Q: How does this 83-residue minibinder sit on its target, a 2,4'-dihydroxyacetophenone dioxygenase family protein from Gammaproteobacteria?

Target: MASVELPTPVKVTELPETPLTSGHINHNDLPWVEQGGGIEMKLLRVSDDTGHWISMNRFQPGSQLPPHRHSGGVFAFTISGTWGYLESDFRSTAGSVVREPANTAHTLYVPADAKEPAVVIFFIEGSLVHYLPDGSIWGISDGHTQIADYIALAQAQGHPVTRDMLLK

Starting design: MKFFVSLFKRKDGYILEVADTKVLELPEDASFEDAFDKYIKKYTKKNGLKFDGIYELAYNVNDAVFRFKLNGEKYVAKIGKSR

Computed backbone of the complex, before any changes:
Amino acid sequence: MASVELPTPVKVTELPETPLTSGHINHNDLPWVEQGGGIEMKLLRVSDDTGHWISMNRFQPGSQLPPHRHSGGVFAFTISGTWGYLESDFRSTAGSVVREPANTAHTLYVPADAKEPAVVIFFIEGSLVHYLPDGSIWGISDGHTQIADYIALAQAQGHPVTRDMLLK
Amino acid sequence: MKFFVSLFKRKDGYILEVADTKVLELPEDASFEDAFDKYIKKYTKKNGLKFDGIYELAYNVNDAVFRFKLNGEKYVAKIGKSR
């Protein structure tokens, strides 16, 4: 049997120096906050200069979000569980990737007979337009609103959060 | 019964700015209206504000949205609940 000879590590000295650094967090170091109705959330990143934010949600079986519209695009990755939109035919499970075009409205649900919570990470651009069930608008929020609300909810629930705990 | 209150001041008609957030514990049979009443009495007393009444209350799937005025300015309280 011929063995593969592994090369001696080579020092890499030709890369340019940069003052920029990579960021890192583990989402498990950030607390879930309750919003009621079996819905929990946390924010991983909020960017004021691009209008981009990253959130995670944990939805109990039978949960349903009120309808809302994103002014920008959304990507979602399912970590575990099952969920869908009332307006779409697909049902997401672990490993599913969902792309929402800008300016679409969705009503997220988790099947009542689901055997575990749905855990989903969302990559979101732009503002959130909040609807009442009759289709009227009651408010518009953005990443600035979202991080202020997350920090306040976390504090109120005994889990203090500061902005520097989120991914920069 | 826990109630999760997010209070927003509405800028430019619809833009939400967080003004306050609280978690309330109330008896098992408390309504969203009971939670709002308890919350707003404390908030207005603390901040020296006049409650000008609710002009709209709507129920969502798992929360209630209270639109009202304090000192003539528009506010929204979103209140969720869980056991």

A: The binder's Ser6, Phe8, Val18, Thr21 and Val23 line a helical stretch of the target from Thr145 to Gln157. Its Tyr14 and Leu16 pair backbone to backbone with target Ile140, its Phe4 lies against target Glu34 to Gly36, and its residues 60 to 62 meet target loops. All structures and binding changes here come from computation, not measurement.

Q: Is F4M+S6D predicted to improve on the starting design?

A: No, it is a large step backward. Binder Phe4 normally touches target Glu34, Gln35, Gly36 and Gln157, and binder Ser6 hydrogen-bonds to target Asp149, but the variant has no reliable placement. The new aspartate may repel Asp149, though the two substitutions cannot be judged separately.

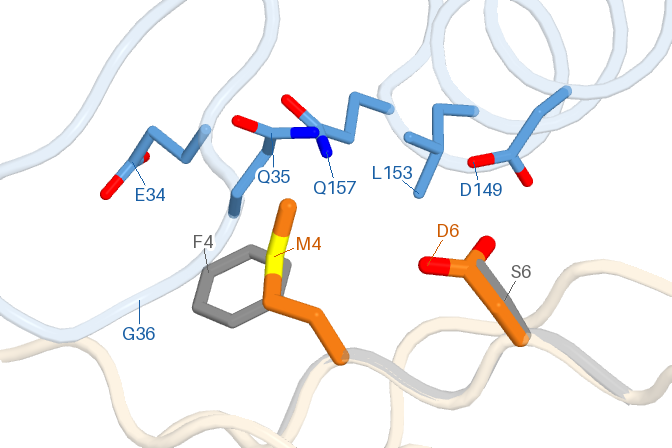
F4M+S6D is laid onto the earlier pose near target Gln35 and Asp149, with old side chains gray, new ones orange and target residues blue. Only one of the repeated predictions is pictured each time, with dashes for its possible hydrogen bonds; a bond that most other predictions lack is treated as absent in the text.

Q: Is K78A expected to let the binder engage the target more strongly?

A: No, far less strongly. Binder Lys78 rests on target Trp138, and with alanine no dependable pose emerges. Lysine's long chain may cover the ring or support neighboring binder residues.

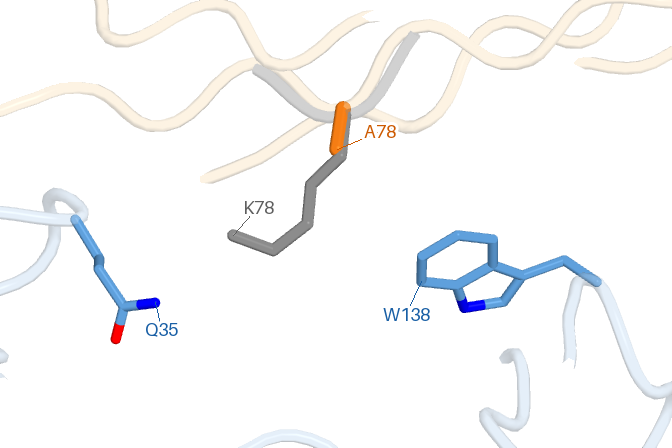
K78A is laid onto the earlier pose beside target Gln35 and Trp138.

Q: Is predicted binding gained or reduced with L16R?

A: Greatly reduced. Binder Leu16 nestles against target Trp138, Gly139 and Ile140, whereas the arginine variant cannot be placed with confidence. This largely nonpolar patch probably cannot accommodate a long, charged side chain.

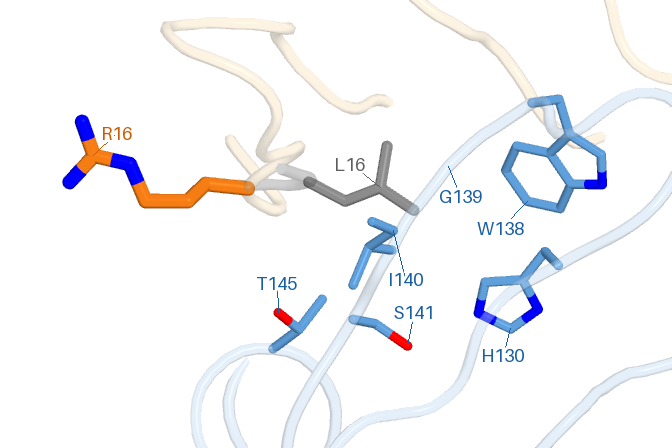
L16R is laid onto the earlier pose near target Trp138, Gly139 and Ile140.

Q: Is modelled binding lower or higher after T21M?

A: Much lower. Binder Thr21 sits against Ala152 and Leu153 on the target helix, and methionine leaves the pose uncertain. There may be too little room for a longer side chain.

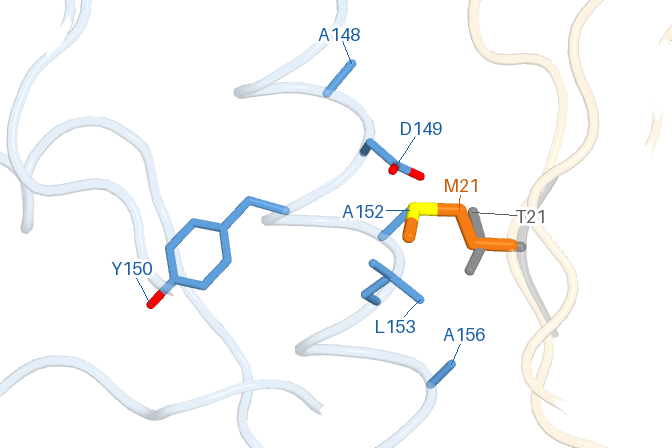
T21M is laid onto the earlier pose against target Ala152 and Leu153.

Q: Does F4R+R10Q give a predicted improvement?

A: No, a major setback, with no trustworthy pose. Binder Phe4 is well embedded in the interface while binder Arg10 only grazes target Trp138, so F4R is the likelier cause, although this step does not isolate it.

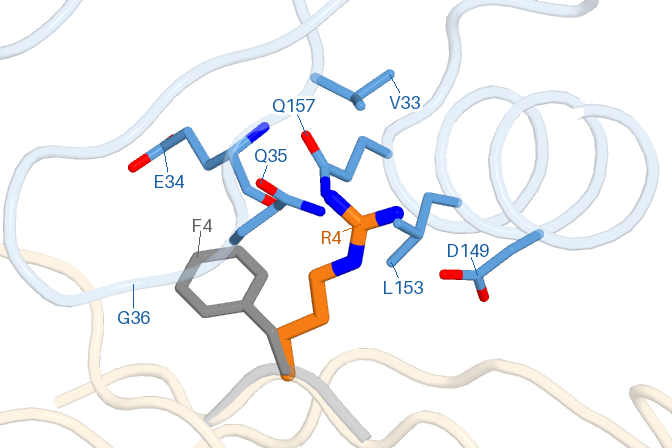
F4R is laid onto the earlier pose near target Glu34, Gln35 and Gln157.

Q: Does N60F let the binder engage more strongly in the model?

A: Yes, more strongly, and this variant becomes the running best. Binder Asn60 touches only target Pro66, while phenylalanine also reaches Pro67, Leu132 and Pro133. The aromatic ring plausibly suits these nonpolar loop residues better than an amide does. Nearby, binder Ala58 shifts from target Leu132 to Pro133, and binder Asp63 meets target Pro66.

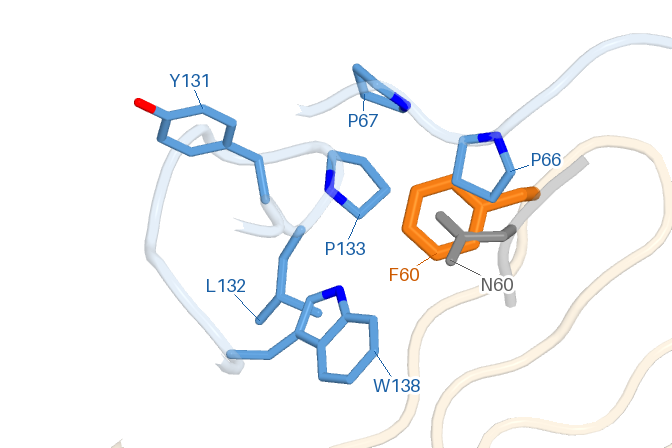
N60F is shown among target Pro66, Pro67, Leu132 and Pro133.

Q: With N60F carried forward, is computed binding gained or reduced by I15E?

A: Neither; it is about unchanged, so the substitution is not kept. Binder Ile15 leans on target Ile140, which glutamate hardly reaches. That side-chain contact seems to contribute little.

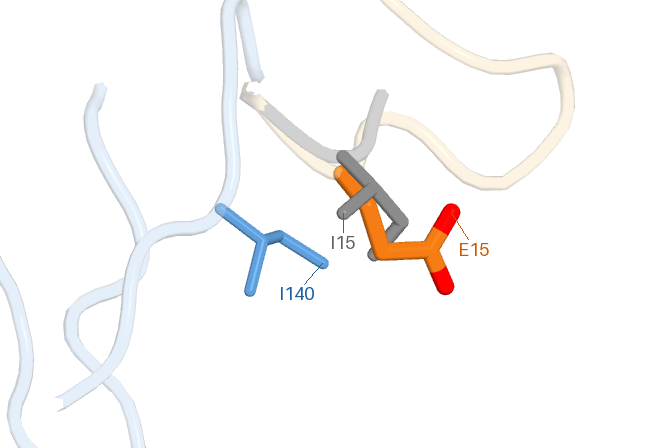
I15E is shown beside target Ile140.

Q: Is predicted binding lower or higher after F4R alone?

A: Far lower. The binder ring that lies between target Glu34 to Gly36 and Gln157 is gone, and no convincing pose remains. Arginine does this without R10Q, perhaps because its charged tip is a poor substitute for a nonpolar surface.

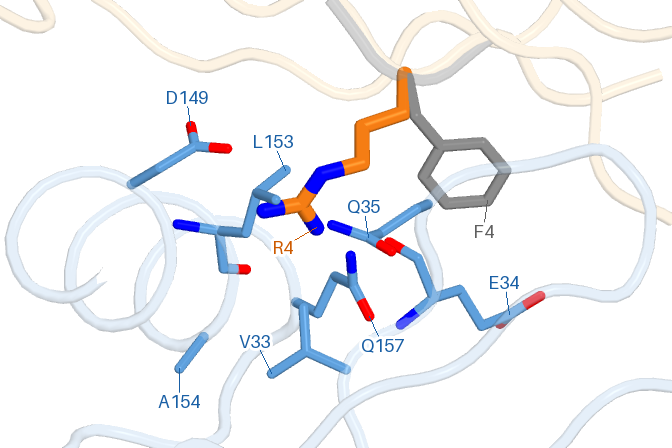
F4R is laid onto the earlier pose near target Glu34, Gln35, Leu153 and Gln157.

Q: Is N62G+D63M predicted to beat the running best?

A: Yes, and both substitutions are carried forward. Binder Asn62 lies against target Gly37, whereas glycine only brushes Gly36 and Gly37. Binder Met63 keeps aspartate's contact with target Pro66 and adds Gln35. Methionine may fill that space better, or glycine may ease the turn; neither can be credited alone.

Binder Glu56 also moves clear of the like-charged target Asp134 in this model. Binder Lys78 leaves target Trp138, so that contact alone seems not to explain the K78A result.

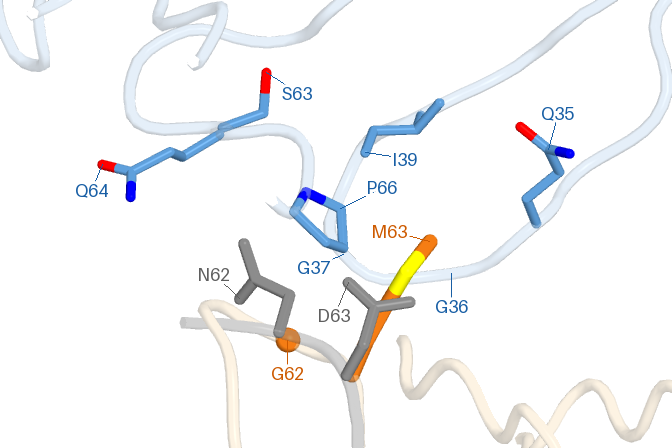
N62G+D63M is shown near target Gln35, Gly36, Gly37 and Pro66.

Q: Is T21A expected to make the binder hold on more strongly?

A: Yes, giving a new running best. Binder Ala21 retains threonine's contacts with target Ala152 and Leu153, and binder Val23 picks up target Gln157. A small side chain probably lets the strand settle against the helix, which fits the earlier loss with methionine.

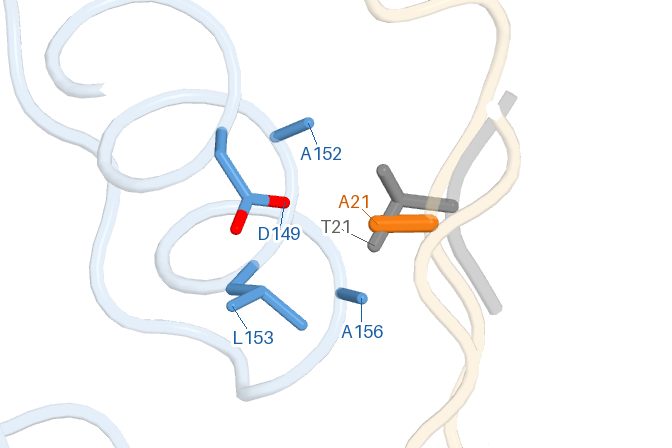
T21A is shown facing target Ala152 and Leu153.

Q: Is modelled binding gained or reduced with F4Y+R67K?

A: Neither, and the running best stands. Binder Tyr4 meets the same target residues as phenylalanine, and binder Lys67, like arginine, only skims target Leu132, Ile137 and Trp138. Both substitutions preserve much of the original chemistry.

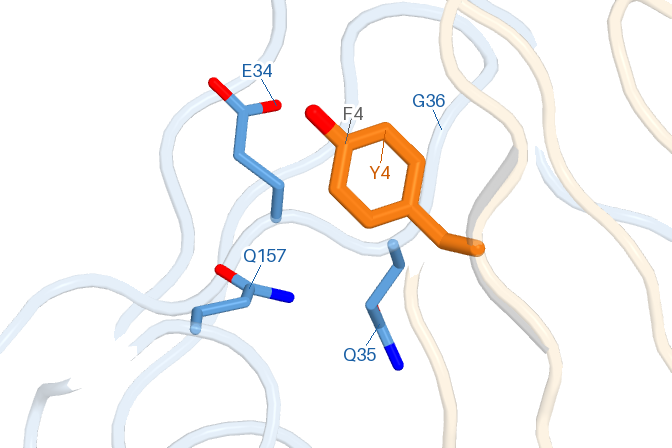
F4Y is shown with target Glu34, Gln35, Gly36 and Gln157.

Q: Is computed binding lower or higher after Y14M+A21M?

A: Much lower. Binder Met14 keeps tyrosine's backbone hydrogen bond to target Ile140 and its packing on Ile137 and Ile140, but loses Trp138 and Gly139. Binder Met21 extends beyond alanine's contacts to target Asp149. Lost aromatic coverage and crowding at the helix could each contribute.

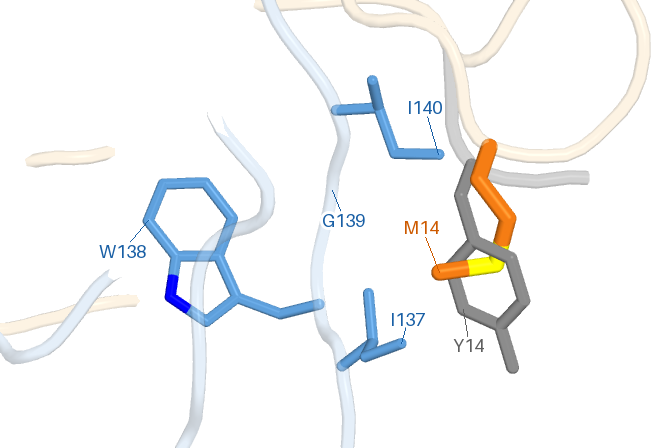
Y14M is shown along target Ile137 to Ile140.

Q: Is V18Y+A21L a predicted improvement on the running best?

A: No, it falls far behind. At binder position 18, tyrosine keeps target Ala148 but trades Asp149 for Ala152. Binder Leu21 still touches target Ala152 and Leu153. However, binder Phe4 and Val23 both lose target Gln157, and Val23 also loses target Ala156, suggesting that the combined bulk pries the sheet off the helix.

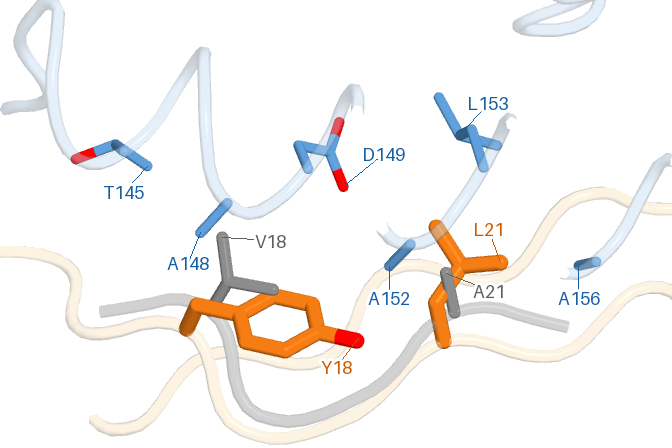
V18Y+A21L is shown against target Ala148, Asp149, Ala152 and Leu153.

Q: Does S6Y let the binder engage more strongly in the prediction?

A: No, less strongly. Binder Ser6 hydrogen-bonds to target Asp149; tyrosine bonds to that residue's backbone and presses against it and Leu153. Binder Val18 gains target Ala152, but target Thr145 loses its contact with binder Phe8 and its hydrogen bond with the binder's Leu16 backbone. The large ring may displace its neighbors.

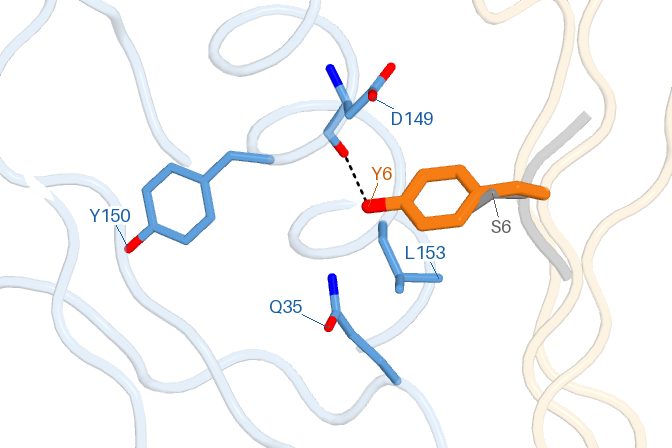
S6Y is shown near target Asp149 and Leu153.

Q: Is predicted binding gained or reduced with A21M alone?

A: Sharply reduced. Binder Met21 adds target Asp149 to alanine's contacts, while binder Val23 loses target Gln157. Methionine probably acts as a wedge. Since it causes a large loss by itself, the effect of Y14M remains unknown.

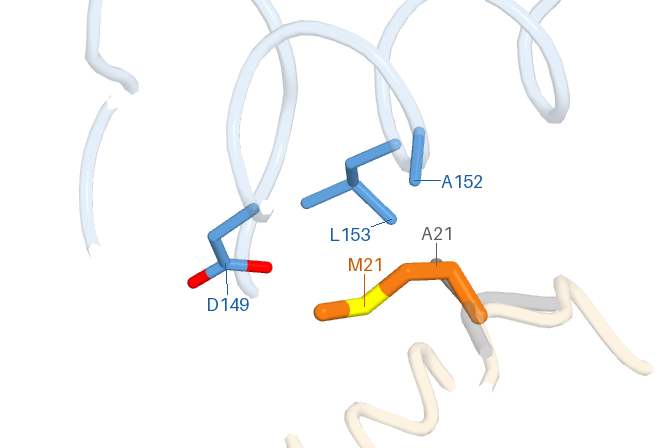
A21M is shown with target Asp149, Ala152 and Leu153.

Q: Is modelled binding lower or higher after V61P?

A: Essentially the same, so valine stays. Proline in this binder loop touches target Gln64, as valine does. Binder Phe60 gains target Leu132 while binder Met63 loses target Gln35, changes that may offset each other.

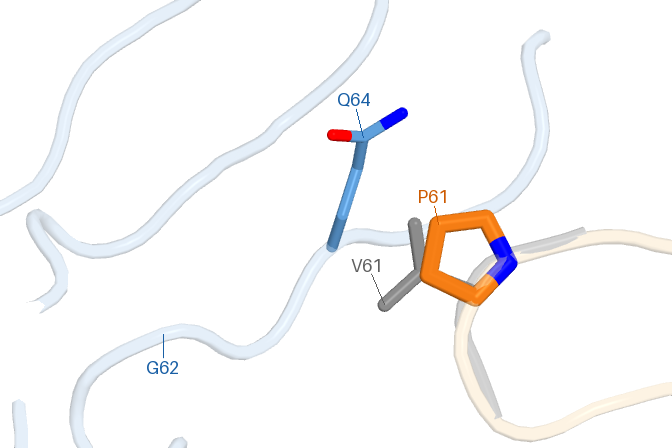
V61P is shown beside target Gly62 and Gln64.

Q: Is F4I predicted to improve on the running best?

A: No, it is roughly equal and is not kept. Binder Ile4 holds target Glu34, Gln35 and Gly36 but misses Gln157. Meanwhile binder Met63 reaches target Gly36, and binder Ser82 hydrogen-bonds to target Glu34. An aromatic ring appears unnecessary here.

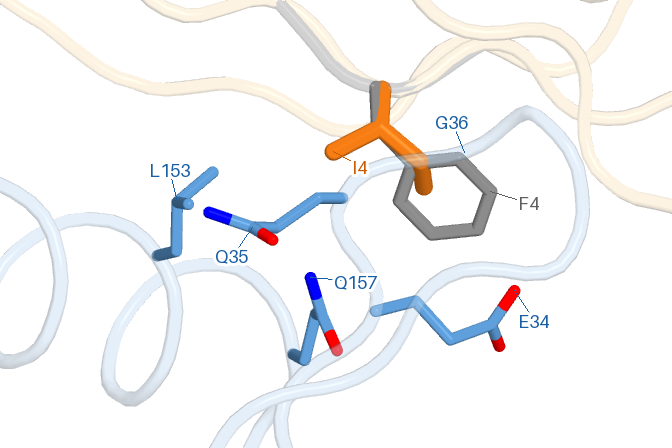
F4I is shown near target Glu34, Gln35, Gly36 and Gln157.

Q: Is the binder expected to engage more strongly with V61T?

A: No, about as strongly, and the running best is unchanged. Binder Thr61 resembles valine in shape and keeps the contact with target Gln64, so this spot seems to tolerate a hydroxyl.

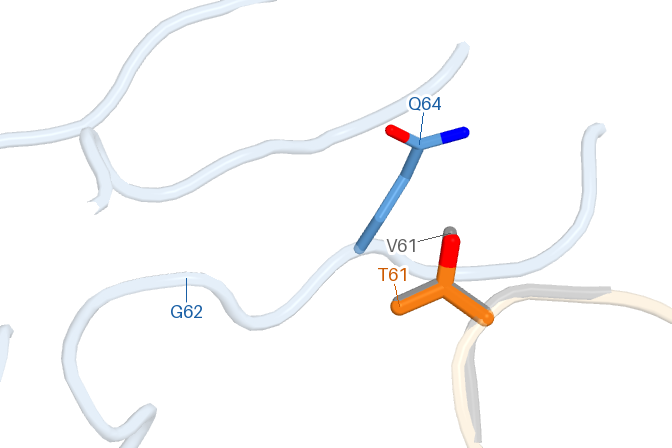
V61T is shown beside target Gly62 and Gln64.

Q: Which design ranks best overall?

A: The one carrying T21A+N60F+N62G+D63M. Its predicted binding is far better than the starting design's, and its interface is modelled with confidence.

Its sequence is: MKFFVSLFKRKDGYILEVADAKVLELPEDASFEDAFDKYIKKYTKKNGLKFDGIYELAYFVGMAVFRFKLNGEKYVAKIGKSR

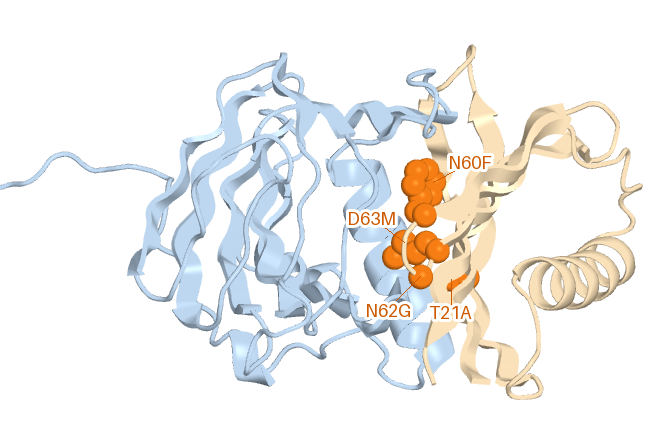
The whole final complex is shown with the target pale blue, the binder pale orange and the side chains that differ from the start as orange spheres.

Q: What does this target want from a binder?

A: The predictions favor a sheet lying close against the target helix, with a small alanine at binder position 21 and a serine at position 6 to hydrogen-bond with target Asp149. They favor nonpolar packing from binder Leu16, which joins binder Tyr14 in pairing with the backbone of target Ile140, and from binder Phe60 against the target's prolines. Binder Gly62 and Met63 are favored as a pair.

On the binder, position 4 suits a sizable hydrophobic residue such as phenylalanine, tyrosine or isoleucine, while positions 15 and 61 tolerate the substitutions tried. The predictions argue against arginine at 4 or 16, tyrosine at 6, a bulky residue at 21 and, for less clear reasons, alanine in place of Lys78.